Researcher: The target is a GRAM domain-containing protein from Virgibacillus: MYLIARQPYSKVERVISSAGQQHIKHQRMMYMYEEEIVTQYHTFPLEIVNDVSFREINGSGGLLYLHTMKGVFTYMVAQPPYLFIQAFKNHVNRW

The starting design is a 65-residue minibinder: QLVTFENMDDFIDFAFKIYDQLEAEAEAEGYELTEKDKDLIQSMAWAKAMSYSDGLGYSFYFFLN

Predicted starting complex, target first:
Amino acid sequence: MYLIARQPYSKVERVISSAGQQHIKHQRMMYMYEEEIVTQYHTFPLEIVNDVSFREINGSGGLLYLHTMKGVFTYMVAQPPYLFIQAFKNHVNRW
Amino acid sequence: QLVTFENMDDFIDFAFKIYDQLEAEAEAEGYELTEKDKDLIQSMAWAKAMSYSDGLGYSFYFFLN
């Protein structure tokens, strides 16, 4: 299986205490192979992935979107994931 | 009305309120949620939270029974 690109993302855990709500950000990795994208809980055949996009929340971080035939899946990223998006587009448009 | 999130933590706080509602609705329907199910609900909550900021709606397909 040939790895084309990888993208770090955060899985956020909420911890509620007497002091309030806290966020713990666990680092995870998204892997793009020739025929699929693999995440912690989901594997997406590239044939069902229509697009990969990003929306900024603050000056640099935001949400990566996988637009699939099964819906939109979101992944929190610390920086704009433009290299991963470009790798996806180059790969699916390869001739 | 569009909501402006000042930073990532404000977004996360807002999104978890949506997550709590979606999780409660699933549990009220009798679902026993796996970690994979909770991850899907988190994706839905995050996308819905973002829709308040950018005005874009997103369709979701549930695979929960």

What does the site look like?

Modeller: It consists of strands and adjoining loops. The target offers hydrophobic Val12, Ile57, Leu63, Phe73 and Met76, along with basic Lys11, Arg14, Arg28 and Arg55. The binder meets them with two helices and a loop. All structures and outcomes here are computational predictions judged at the interface, not measurements. Each design is compared with the template, the best design so far.

Researcher: Binder Tyr19 has no steady target contact, while Lys36 rests against target Tyr41 and His42. Does Y19V with K36E weaken binding?

Modeller: No, it is predicted to strengthen it, and this becomes the template. Binder Glu36 keeps only target Tyr41. Binder Asp39 gains a salt bridge to target Arg28, and binder Trp46 reaches target Val12 and Thr74, though some other contacts go. Helix 2 may sit better, but neither replacement can be credited alone.

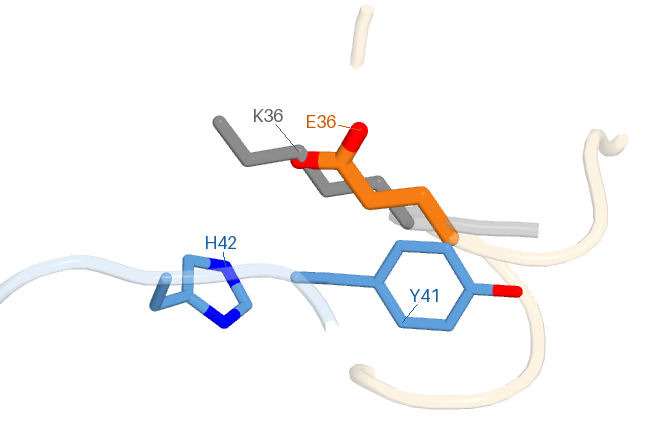
K36E beside target Tyr41 and His42, with the old side chain gray, the new one orange and target residues blue. Dashes in these pictures mark polar contacts in a single prediction; only those that persist from model to model count as bonds in the text.

Researcher: In helix 2, Glu35 grazes target Tyr41 and Leu40 lies against target Phe73. Do E35D and L40P leave binding intact?

Modeller: No, they greatly impair predicted binding. Asp35 still grazes Tyr41, while Pro40 touches target His42 instead of Phe73. Proline probably strains the helix as well as giving up hydrophobic packing.

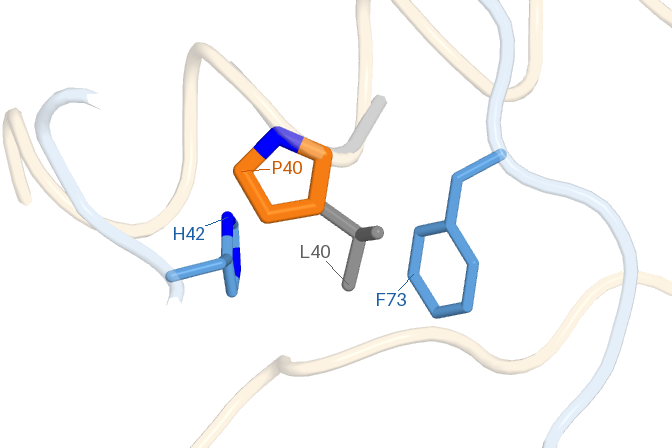
L40P with target His42 and Phe73.

Researcher: Binder Phe11 contacts target Ile57, Leu63 and Met76, and Phe16 contacts target Val12 and Arg14. Binder Asp39 meets target Arg28 and Tyr41. Predict the consequence of F11M, F16I and D39W for target engagement.

Modeller: Probably much weaker engagement. No reliable placement emerges, so the new contacts are unknown. Removing two packed rings from helix 1 while putting a bulky one in place of a small acid plausibly spoils the fit.

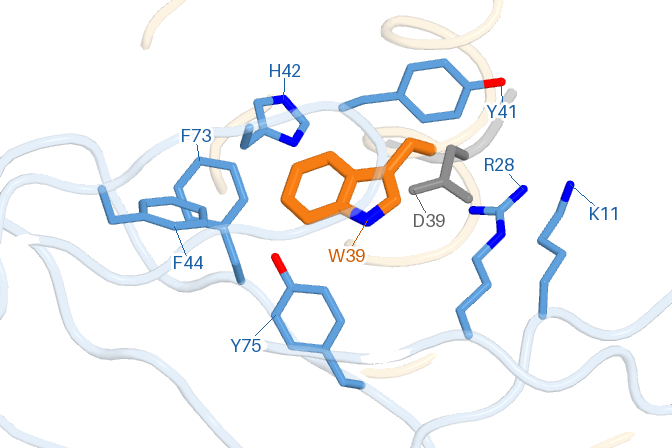
D39W laid onto the template's pose, near target Lys11, Arg28, Tyr41, His42 and Phe73.

Researcher: Binder Asp13 hydrogen-bonds to target Gln21 and His23. Binder Gln42 touches target Lys11 and bonds to the Val12 backbone, while binder Phe62 brushes target Lys70. What would you expect from D13S, Q42D and F62M?

Modeller: Expect much weaker binding, likely. Ser13 loses both hydrogen bonds and Met62 has no steady contact. Asp42 forms a salt bridge with Lys11 but loses Val12, suggesting that a charge pair may not substitute for glutamine's reach and hydrogen bonding.

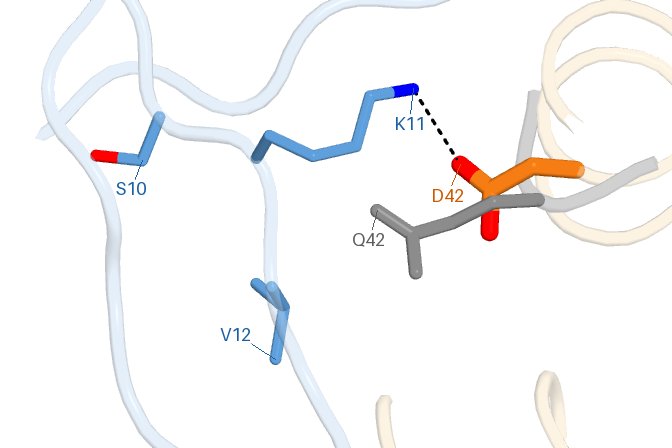
Q42D with target Ser10, Lys11 and Val12.

Researcher: Binder Phe16 sits on target Val12 and Arg14, and Glu35 skims target Tyr41. Does the design with F16Y and E35I bind less or more avidly than the template?

Modeller: Less avidly, by prediction. Tyr16 keeps its packing and adds a hydrogen bond to the Val12 backbone, and Ile35 settles against Tyr41. These gains do not explain the decline, though losses elsewhere, such as binder Trp46 leaving target Thr74, may contribute.

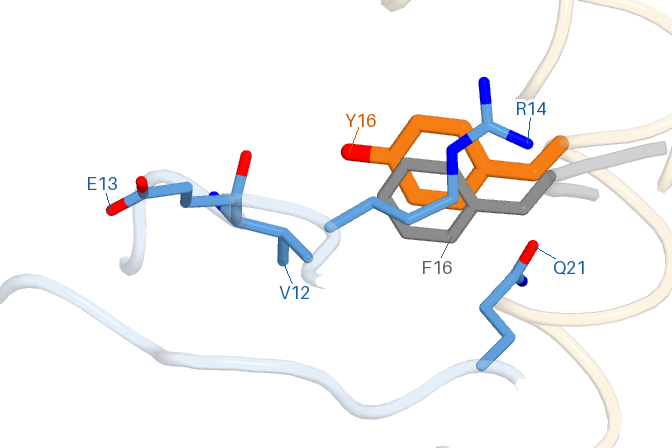
F16Y with target Val12, Glu13, Arg14 and Gln21.

Researcher: Binder Glu36 touches target Tyr41, Met50 lies against target Ile57 and Leu63, and Phe62 just reaches target Lys70. Do E36H, M50F and F62Y weaken binding?

Modeller: Yes, they are predicted to. His36 adds a hydrogen bond to target His42, Phe50 adds target Arg55 and Glu56, and Tyr62 meets target Gly71 and Val72. Despite these contacts, a rigid ring may suit position 50 less well than flexible methionine.

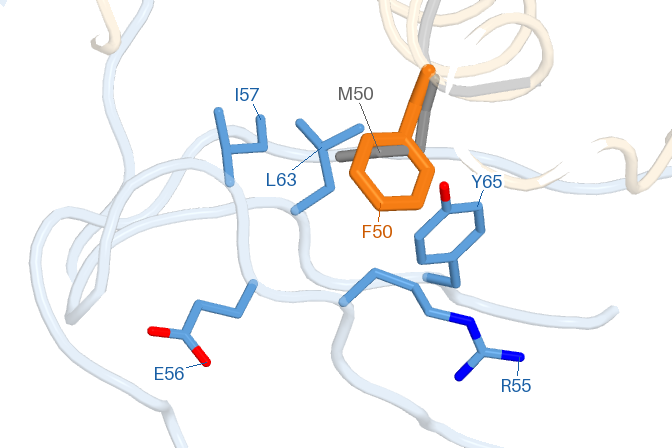
M50F with target Arg55, Glu56, Ile57, Leu63 and Tyr65.

Researcher: Binder Asp9 hydrogen-bonds to target His23, and Met50 covers target Ile57 and Leu63. Do D9S and M50L leave binding intact?

Modeller: No, modelled binding suffers badly. Ser9 hardly reaches His23. Leu50 keeps its partners and adds target Arg55 and Tyr65, but other helix 2 contacts loosen. The lost hydrogen bond or leucine's branched shape could be responsible.

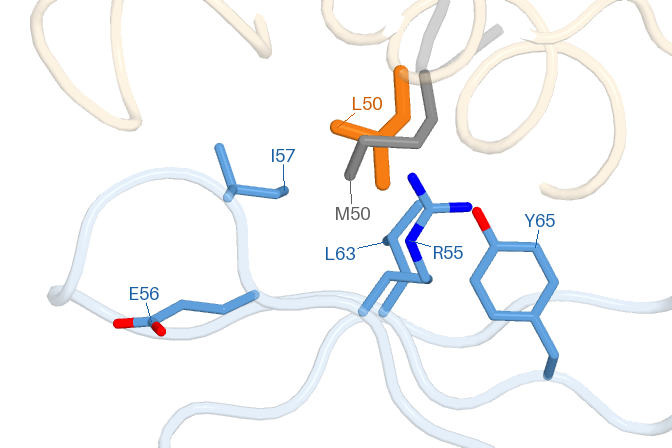
M50L with target Arg55, Ile57, Leu63 and Tyr65.

Researcher: Binder Asp9 bonds to target His23, and in the binder's loop Phe60 contacts target Val72 and Phe62 grazes target Lys70. Predict the consequence of D9G, F60L and F62N.

Modeller: Probably weaker engagement. Gly9 scarcely touches His23, neither new loop residue holds a contact, and binder Tyr58 leaves Val72. Thinner loop packing and a flexible glycine in helix 1 may both cost something.

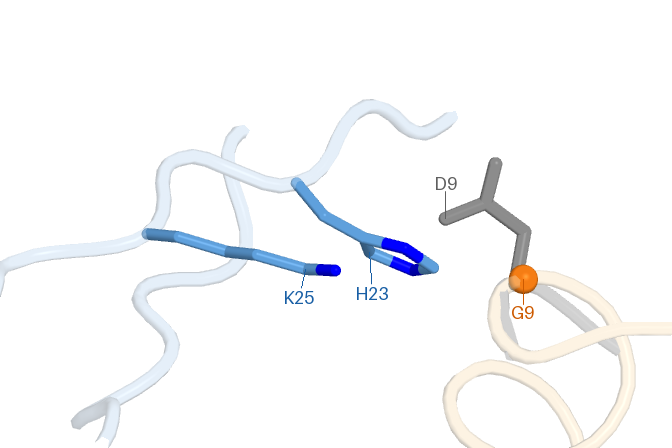
D9G with target His23 and Lys25.

Researcher: Binder Asn7 brushes target Ile57 and Asn58, while Tyr58 rests on target Tyr65 and Val72. What would you expect from N7D and Y58L?

Modeller: Expect weaker binding, likely. Asp7 stays marginal, and Leu58 has no steady contact. Leucine presumably cannot span the gap that the aromatic ring fills in this template.

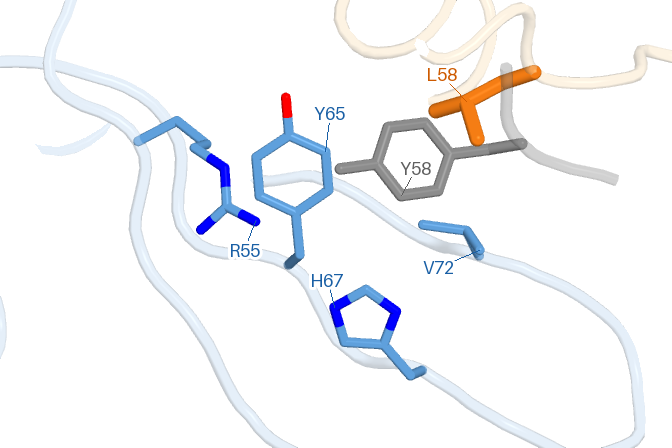
Y58L with target Arg55, Tyr65, His67 and Val72.

Researcher: Binder Glu36 contacts target Tyr41, while Leu56 and Phe62 only skim target Arg55 and Lys70, respectively. With E36K, L56K and F62Y, does the design bind less or more avidly?

Modeller: About equally avidly, as computed, so the template stays. Lys36 keeps Tyr41, and the other two make no steady contact. The bridge from binder Asp39 to target Arg28 disappears, suggesting that neither it nor the charge at position 36 is decisive.

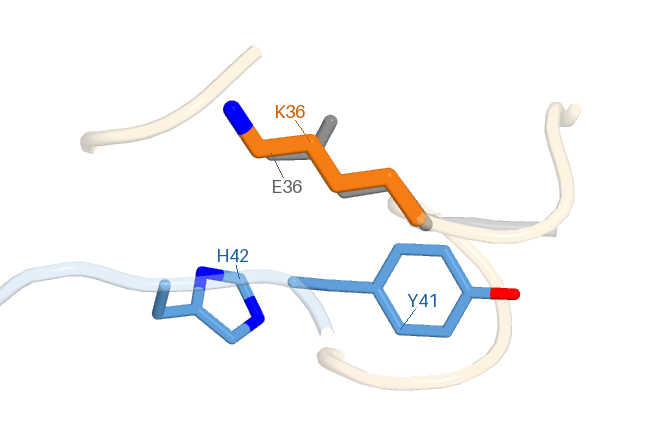
E36K with target Tyr41 and His42.

Researcher: Binder Asp9 bonds to target His23, Gln42 holds target Lys11 and Val12, and Tyr61 grazes target Lys70 and Gly71. Do D9H, Q42F and Y61R weaken binding?

Modeller: Yes, severely, according to the prediction. The binder's placement is too uncertain to assign contacts. Phenylalanine cannot make glutamine's side-chain hydrogen bond, which is one possible cause.

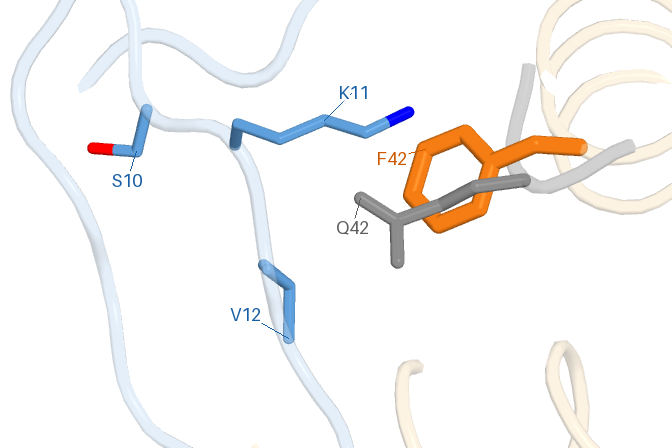
Q42F with target Ser10, Lys11 and Val12.

Researcher: Binder Asp54 forms a salt bridge with target Arg55. In the binder's loop, Ser59 brushes target Gly71 and Val72, and Tyr61 brushes target Lys70 and Gly71. Do D54T, S59K and Y61P leave binding intact?

Modeller: Yes, and they improve predicted binding, so all three enter the template. Thr54 packs against Arg55, Lys59 makes a backbone-to-backbone hydrogen bond with Val72, and Pro61 lies on target Gly71 and Phe73. Proline's rigidity may help hold this loop alongside the target strand.

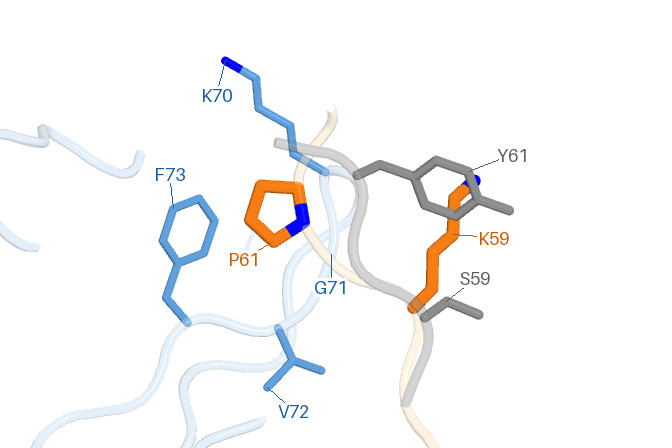
Y61P and S59K with target Lys70, Gly71, Val72 and Phe73.

Researcher: Binder Asp13 bonds to target Gln21 and His23, binder Tyr31 has no steady contact, and Ala47 hardly reaches target Leu63 and Thr74. Predict the consequence of D13V, Y31H and A47Q.

Modeller: Probably stronger engagement, and this becomes the template. Gln47 hydrogen-bonds to the target's Val72 backbone and packs against Val72 and Thr74, while binder Phe62 gains a backbone bond with target Lys70. His31 makes no steady contact, Val13 and binder Asp9 lose their hydrogen bonds, and binder Tyr58 loses packing. Glutamine filling the space beside helix 2 may outweigh those losses, though no design isolates it.

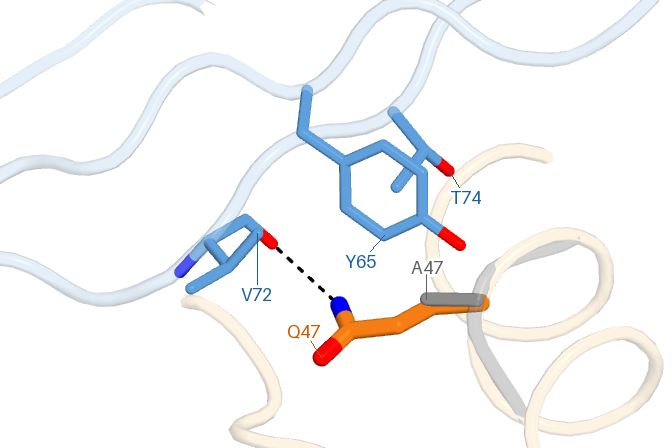
A47Q with target Tyr65, Val72 and Thr74.

Researcher: Binder Glu6 skims target Asn58, and Leu56 skims target Arg55. What would you expect from E6K and L56I?

Modeller: Expect roughly unchanged binding, so neither is kept. Lys6 bonds to Asn58 through its backbone, and Ile56 remains marginal. Binder Tyr58 regains packing while binder Asp39 loses its salt bridge and Gln47 some packing, so the effects may cancel.

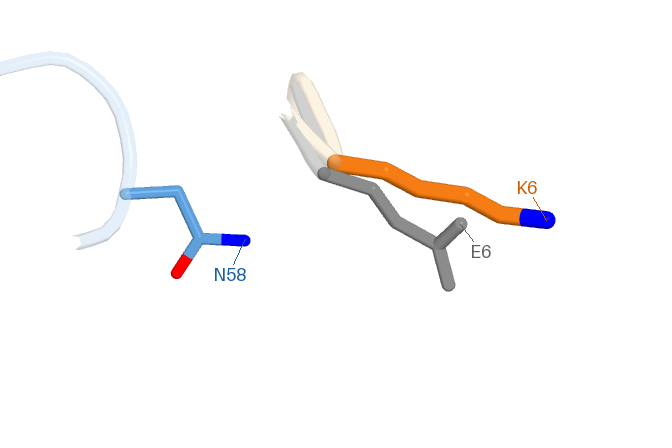
E6K with target Asn58.

Researcher: Binder Glu6 lies at the edge of target Asn58, and Asp39 pairs with target Arg28 and touches target Tyr41. Does the design with E6F and D39S bind less or more avidly?

Modeller: Far less avidly, in the model. Phe6 still only grazes Asn58, while Ser39 has no steady contact. Position 39 is the likelier cause. Since other designs tolerate losing the salt bridge, aspartate's packing or its charge near this basic patch may matter more than that particular pairing.

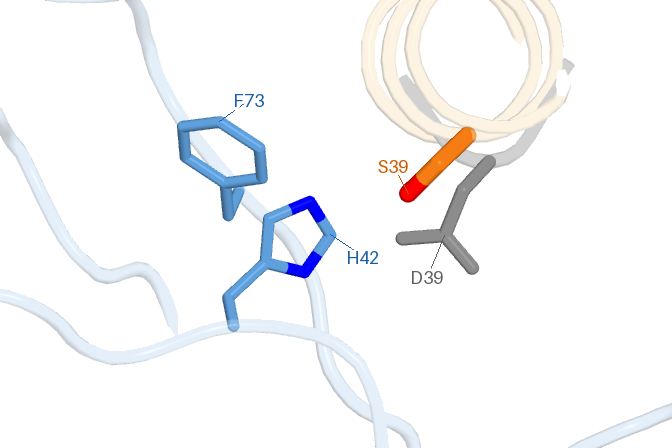
D39S with target His42 and Phe73, the old binder laid onto the new pose.

Researcher: Binder Phe11 nestles among target Ile57, Leu63 and Met76, and Pro61 rests on target Phe73. Do F11A and P61F weaken binding?

Modeller: Yes, predicted binding falls sharply. Ala11 keeps only Ile57, Phe61 has no steady contact, and the loop's backbone bonds to target Val72 and Lys70 vanish. The design probably both leaves a hydrophobic gap and unsettles the loop.

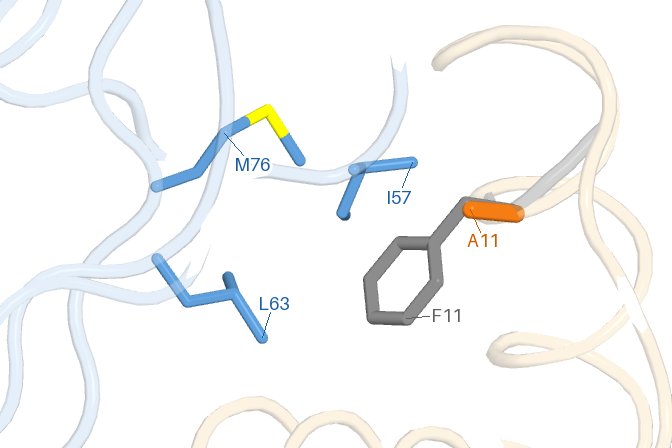
F11A with target Ile57, Leu63 and Met76.

Researcher: Which design is best overall?

Modeller: The one carrying Y19V, K36E, D54T, S59K, Y61P, D13V, Y31H and A47Q. It is predicted to bind far better than the start, with a confidently modelled interface: QLVTFENMDDFIVFAFKIVDQLEAEAEAEGHELTEEDKDLIQSMAWQKAMSYSTGLGYKFPFFLN

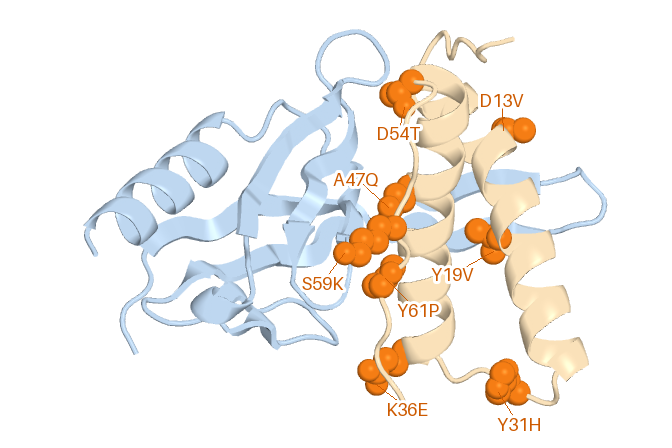
The final complex, with the target pale blue, the binder pale orange and side chains that differ from the start as orange spheres.

Researcher: What does this target want from a binder?

Modeller: The predictions favor hydrophobic side chains at binder Met8, Phe11, Ile12, Phe16, Trp46 and Met50, covering target Val12, Ile57, Leu63 and Met76. Around them, the binder's acidic Asp20 and Asp39 face target Arg14 and Arg28, and its Leu40, Pro61 and Phe63 cover target Phe73.

They also favor hydrogen bonds to the target's backbone: from polar binder Gln42, Ser43 and Gln47 to target Val12, Thr74 and Val72, and from the binder's own backbone at positions 59 and 62.

They disfavor designs that put proline at helical position 40, shrink Phe11, or replace Asp9, Phe16, Asp39, Gln42 or Met50. Those replacements all come in combinations, so each warning is an inference. Extra contacts alone do not ensure better predicted binding.